The target is an archaeal VapC family toxin of a type II toxin-antitoxin system.

Target sequence: MTMLFDASAIINLCSRGEVEKLEGYTSTLAIYEIGNAIWKQAYQRRKISIEEGIIALDVLYEILENLKKLEVGDPREVLKIAVDEGLTFYDASYLHLAVKNNLTFVTDDDKLYRTAEKYIRVLKSKEL

Starting binder sequence: NDEELSEEEKKIIRKAEKLLKEIKKAAKNAKDAGNRFKIPMYHDKIQLAYRKLSKKGKRKLRKTLEEAREYVDKLEQ

Co-folded model of the target and the binder:
């Protein structure tokens, strides 16, 4: 079974110490979303130091090196999905990539999960 | 040669064993958000290191990985 993971699934698998389950694809967008998620923990929420954030970046980017990264597909199709389904452009981009490449989509975003069920096989990270 | 690990594998194992020591240090004050954050990250580094090892290297690191897993499991999610 070949899978595409969004940033939420990658982060949650890593936070549970389940990195061995991350095999397959993600989007090039995940690079930026993961960095931004760490920034939020360090800067906005003040839960970790910058040194601790760097530790997380090292782990998560090593994981990203082991995933095949797909370029963003057709932005017109992404926009159509986003508007039709009430998704952000980012979320619609992941869904578009999973559908275009016939990949099982792994996401922990509840709205994106429910939307994706209409189009393609979808799983939560806990179902792996 | 089958009895001995390569120098590269020895380095990987030493790094992973140091990571378990760091997990243990963080676990002494697991109420601290940074320490709670580091524990699964260090476990994941050990797991990634484990994947790179030969069968012999995996046997040598197996207890370290299992012990790291226990510290992750003790965190109340």
């Amino acid at each position: 079974m070949t899978m595409l993971f969004d940033a939420s699934a990658i982060i949650n698998l890593c936070s549970r110490g389940e990195v061995e389950k991350l095999e397959g694809y993600t989007s090039t967008l995940a690079i930026y979303e993961i960095g931004n998620a760490i920034w939020k923990q360090a800067y906005q929420r003040r839960k970790i130091s910058i040194e601790e954030g760097i530790i997380a970046l090292d782990v998560l980017y090593e994981i990203l090196e082991n995933l095949k990264k797909l370029e963003v597909g057709d932005p017109r199709e992404v926009l159509k999905i986003a508007v039709d389904e009430g998704l952000t452009f980012y979320d619609a981009s992941y869904l578009h990539l999973a559908v275009k490449n016939n990949l099982t989509f792994v996401t922990d975003d509840d709205k994106l999960y429910r939307t994706a069920e209409k189009y393609i096989r979808v799983l939560k990270s806990k179902e792996l | 040669n089958d009895e001995e690990l390569s120098e590269e594998e020895k380095k990987i194992i030493r790094k992973a064993e140091k990571l378990l020591k760091e997990i243990k240090k963080a676990a002494k004050n697991a109420k601290d958000a940074g320490n709670r954050f580091k524990i699964p990250m260090y476990h994941d580094k050990i797991q990634l290191a484990y994947r790179k090892l030969s069968k012999k290297g995996k046997r040598k690191l197996r207890k370290t990985l299992e012990e790291a897993r226990e510290y992750v499991d003790k965190l109340e999610q």

Every structure here is a prediction, and every binding outcome is inferred from those structures rather than measured.

Trial 1 is D44N/R51K, computed to bind the target more tightly than the starting design. In the binder's second helix, D44 rests against target C14, G17 and V19. The neutral N44 hydrogen-bonds to the C14 backbone and touches target G17, V19 and V59. An amide can donate a hydrogen bond where a carboxylate cannot, which may suit this site. Binder K51 also forms a salt bridge with target E23, whereas R51 has no stable partner. The two effects cannot be separated, and both substitutions enter the running best.

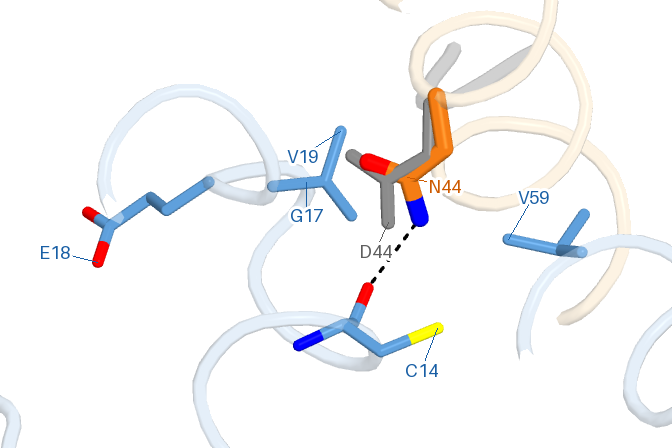
D44N with target C14, G17, E18, V19 and V59, showing the old side chain in gray, the new one in orange and target residues in blue. Each close-up shows one of several predicted models, with close polar atoms joined by dashes; the text counts only contacts that most of the models share.

In trial 2, carrying L65R, the binder is predicted to bind much like the running best. Neither leucine nor arginine at this third-helix position makes lasting contact with the target, which probably explains the tolerance, although a few contacts shift elsewhere. L65 stays.

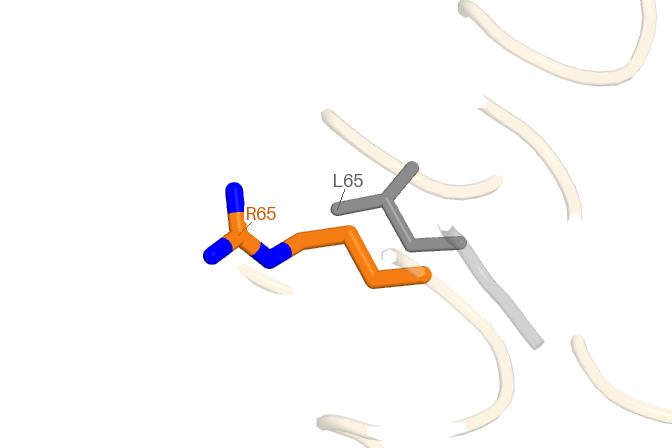
L65R, with no target residue near enough to draw.

In trial 3, the binder with P40S is predicted to underperform the running best. Binder P40 only grazes target residues C14 to G17. Serine gains a hydrogen bond to the target S15 backbone, but binder K51 loses its salt bridge. Proline's rigidity may help shape this part of the second helix and be worth more than the new bond. P40 stays.

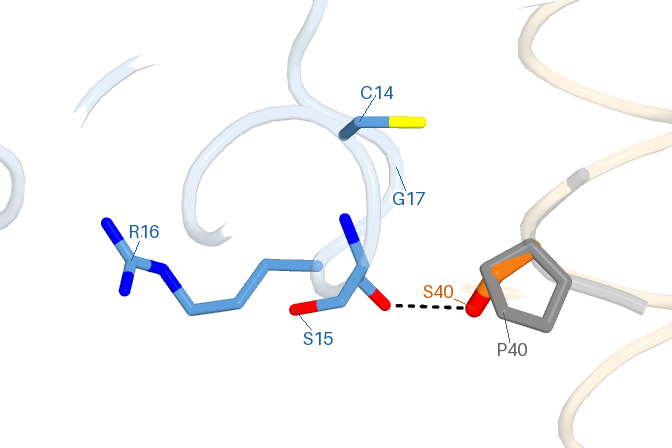
P40S beside target C14, S15, R16 and G17.

Trial 4 is H43K, for which tighter binding is computed. Binder H43, in the second helix, hydrogen-bonds to the backbone of target G17. Lysine keeps that bond, lies against G17 and adds a salt bridge to target E20. Its length and positive charge appear to suit this acidic neighbor, even though binder K51 loses its bridge to target E23 and binder R69 its bond to G17. H43K joins the running best.

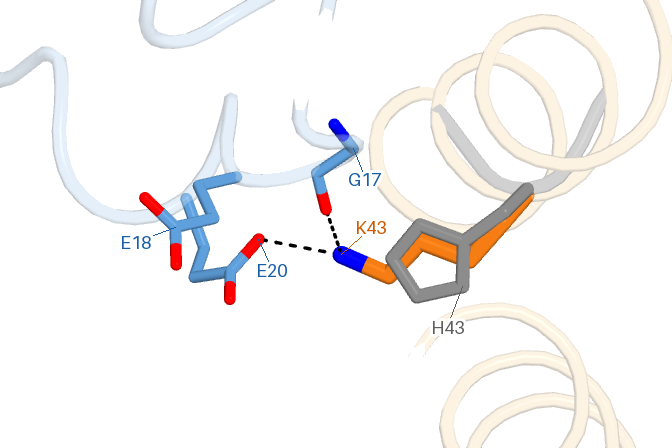
H43K beside target G17, E18 and E20.

In trial 5, carrying K43R/N44Y, the binder is expected to bind far worse than the running best. It cannot be placed reliably on the target, so there are no new contacts to compare. Arginine preserves the charge, while tyrosine may be too bulky for the space N44 occupies among target C14, G17, V19 and V59, but neither is tested alone. Both are dropped.

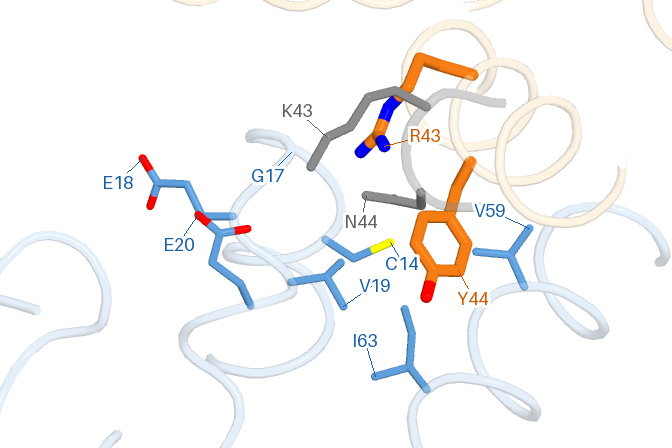
K43R/N44Y with target C14, G17, E18, V19, E20, V59 and I63.

In trial 6, the binder with S54P roughly matches the running best in predicted binding. Position 54 lies in a binder loop that seems to accommodate proline, and neither side chain engages the target. S54 stays.

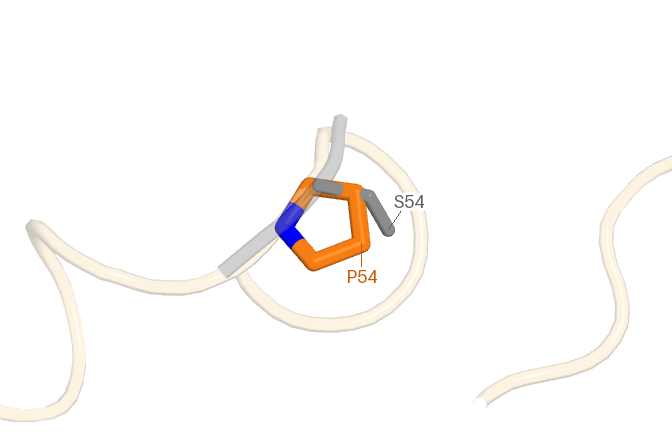
S54P, with no target residue within drawing range.

Trial 7 is M41L/L48H, and computed binding is much weaker. Both sit in the binder's second helix. Leucine at 41 keeps target I55 and A56 but exchanges C14 for V59, while histidine at 48 keeps target E62 and loses V19. Binder K45 gains salt bridges to target D58 and E62, as binder K52 loses its own to E62. A branched leucine may lack methionine's reach, and a polar histidine may cover valine poorly. Neither is kept.

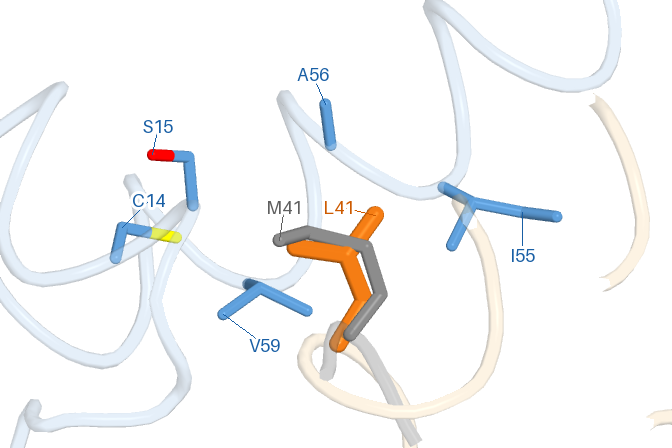
M41L among target C14, S15, I55, A56 and V59.

In trial 8, carrying M41T/N44V/Q47V, the binder is predicted to bind far worse than the running best. The original side chains cover target C14, G17, V19, E20, I55, A56 and V59. No trustworthy arrangement emerges for the variant, so contacts cannot explain the result. All three replacements are short and beta-branched, and could both underfill the interface and destabilize the helix. All are dropped.

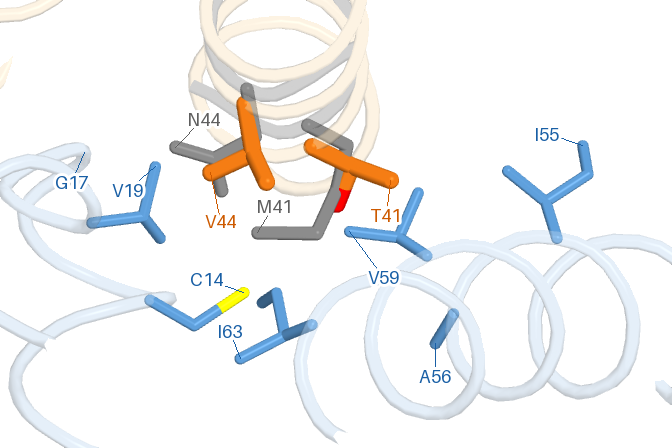
M41T/N44V with target C14, G17, V19, I55, A56, V59 and I63.

In trial 9, the binder with P40E/K51L falls far short of the running best in modelled binding. Glutamate loses proline's light touch on target C14 to G17. Binder K51 only brushes target N66, whereas leucine meets target E20, a poor chemical match for a hydrocarbon. Binder M41, Y42 and K43 also lose some packing. The result fits a shaping role for P40, as in trial 3, though K51L may contribute. Neither is kept.

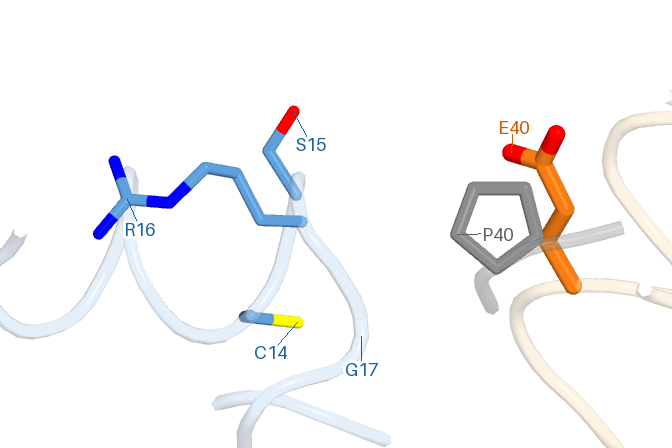
P40E with target C14, S15, R16 and G17.

Trial 10 is E76D, with essentially unaltered binding computed. Near the end of the binder's third helix, E76 just reaches target R16, and the shorter aspartate does not. That marginal contact seems to matter little. E76 stays.

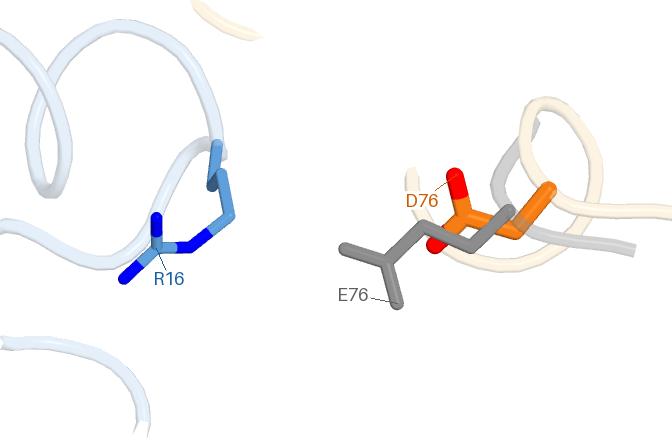
E76D with target R16.

In trial 11, carrying G34A/K43I/K45S, the binder is expected to bind much worse than the running best. Alanine, like glycine, hardly reaches target E52. Isoleucine at 43 still touches target G17 but loses the backbone hydrogen bond and the salt bridge to target E20, and serine at 45 largely withdraws from target V59. Losing the long lysines plausibly outweighs new bonds from binder N44 to the backbone of target E18 and V19. The set is dropped.

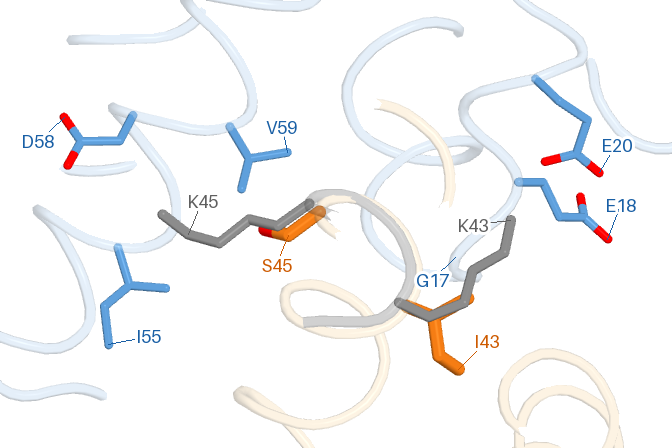
K43I/K45S with target G17, E18, E20, I55, D58 and V59.

In trial 12, the binder with M41F/N44V/K51R is predicted to underperform the running best by a wide margin. Phenylalanine gains target V59 and L60 but leaves I55. Valine sits against target C14, V19 and V59 without asparagine's hydrogen bond, and arginine at 51 finds no stable partner. Binder K43 and Q47 both lose target E20, suggesting that the helix settles differently at the expense of its polar contacts. None is kept.

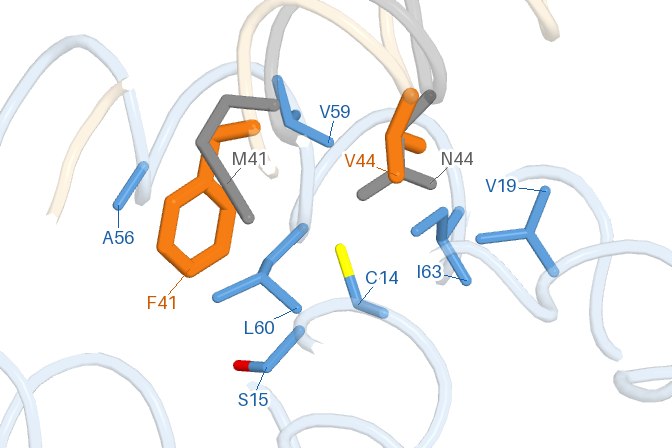
M41F/N44V among target C14, S15, V19, A56, V59, L60 and I63.

Trial 13 is F37I/R69Q, for which weaker binding is computed. Binder F37, in the second helix, lies across target E52 and A56, while isoleucine reaches only target I48. In the binder's third helix, position 69 trades a glancing contact with target E20 for equally faint ones with R16 and G17. Loss of the broad aromatic face is a plausible cause, though the lost positive charge may also count. Both are dropped.

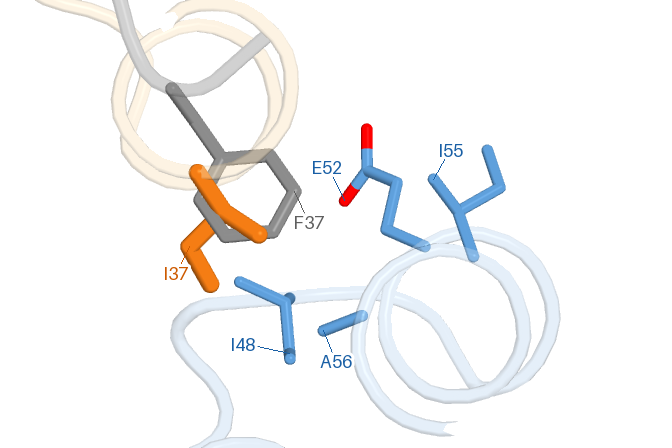
F37I beside target I48, E52, I55 and A56.

In trial 14, carrying A26H/G34L/M41F, the binder is modelled to bind worse than the running best. Position 26, in its first helix, stays off the interface. Leucine at 34 presses against target E52, and phenylalanine adds target S15 and V59 to methionine's partners. However, binder F37 loses target A56 and binder Y42 loses target I55, so the added bulk may displace its neighbors. None is kept.

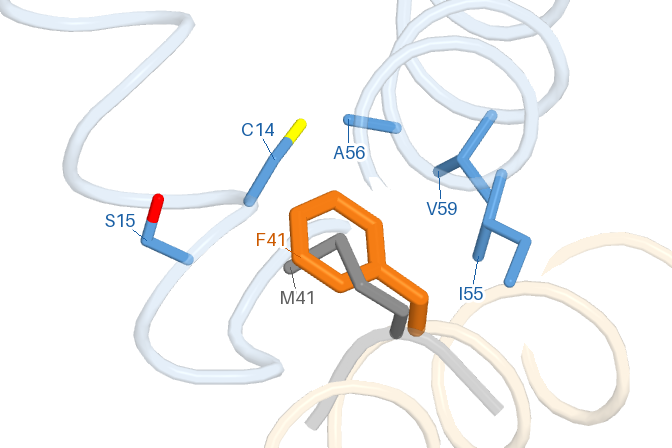
M41F among target C14, S15, I55, A56 and V59.

In trial 15, the binder with E3D/A26L/G34S is predicted to outbind the running best. Binder G34, in the second helix, scarcely meets target E52, whereas serine hydrogen-bonds to it, a small hydroxyl being a natural partner for a carboxylate. Binder positions 3, in a loop, and 26 have no lasting target contact before or after. The new bond is the visible explanation, but indirect help from the other substitutions remains possible. All three join the running best.

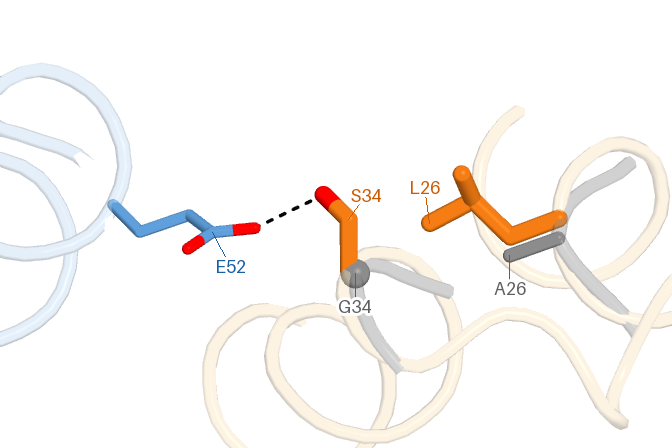
A26L/G34S with target E52.

Trial 16 is Q47L, and computed binding is weaker. Both side chains lie against target V19 and E20, but the neighboring binder L48 now loses V19. Glutamine's polar tip probably suits the charged E20 better, and leucine's branching may disturb the adjacent packing. Q47 stays.

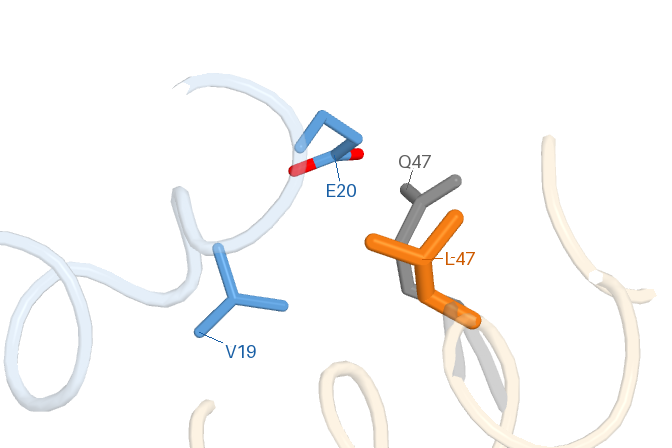
Q47L beside target V19 and E20.

In trial 17, carrying N44I, the binder is predicted to bind far worse than the running best. Isoleucine touches target C14, V19 and V59 but leaves G17, and its side chain cannot hydrogen-bond to the C14 backbone. Binder M41 loses C14 and binder K43 its bond to G17, and new bonds from binder Q47 to target G17 and E20 apparently do not compensate. This isolated substitution suggests that the site depends on asparagine's amide and shape. N44 stays.

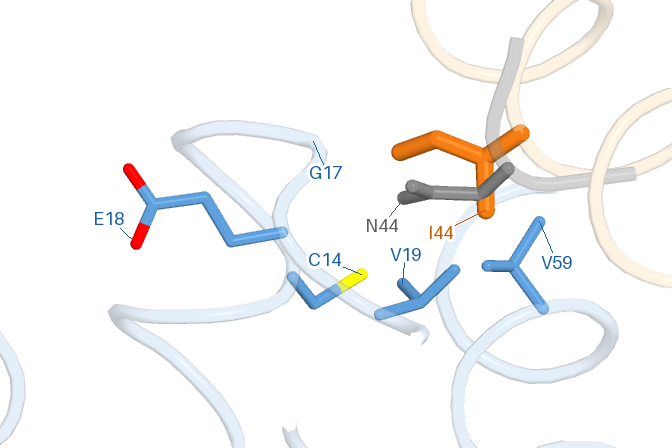
N44I with target C14, G17, E18, V19 and V59.

The overall best is the design from trial 15, carrying E3D/A26L/G34S/H43K/D44N/R51K. It is predicted to bind far better than the starting design, and its interface is modelled with confidence.

Final binder sequence: NDDELSEEEKKIIRKAEKLLKEIKKLAKNAKDASNRFKIPMYKNKIQLAYKKLSKKGKRKLRKTLEEAREYVDKLEQ

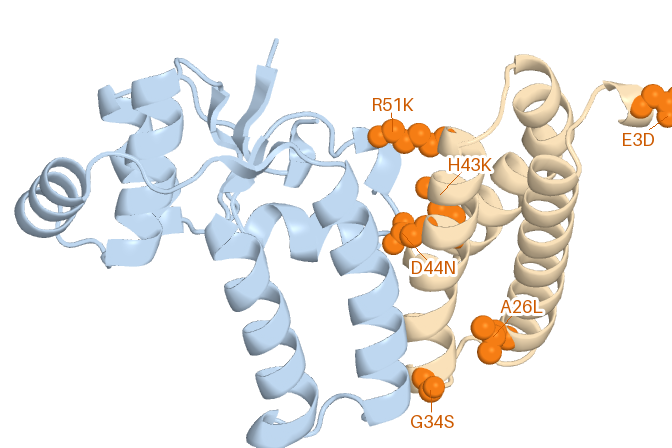
The whole final complex, with the target in pale blue, the binder in pale orange and side chains that differ from the start as orange spheres.

The predictions favor a binder whose second helix combines hydrophobic packing with well-placed polar groups. For packing, they favor an aromatic F37 over target I48, E52 and A56, a flexible M41 between target C14, I55 and A56, and a nonpolar L48 against target V19, although these positions change only in combination with others. Binder K38, Y42 and K45 complete the cover of target I55 and V59.

Among polar contacts, the strongest support is for binder N44, whose amide meets the target C14 backbone, and binder K43, which engages target G17 and E20. Glutamine is preferred to leucine at binder position 47, and proline to serine at 40. A small hydrogen-bond donor at binder position 34 appears to suit target E52, while binder K52 and R69 pair with target E62 and E20, respectively.

The predictions disfavor designs with hydrophobic or bulky residues at binder position 44, with replacements for P40 or M41, or without the lysines at 43 and 45. Extra contacts tend not to help when established ones are lost, and the substitutions tried at the binder's peripheral positions 54, 65 and 76 leave predicted binding about the same.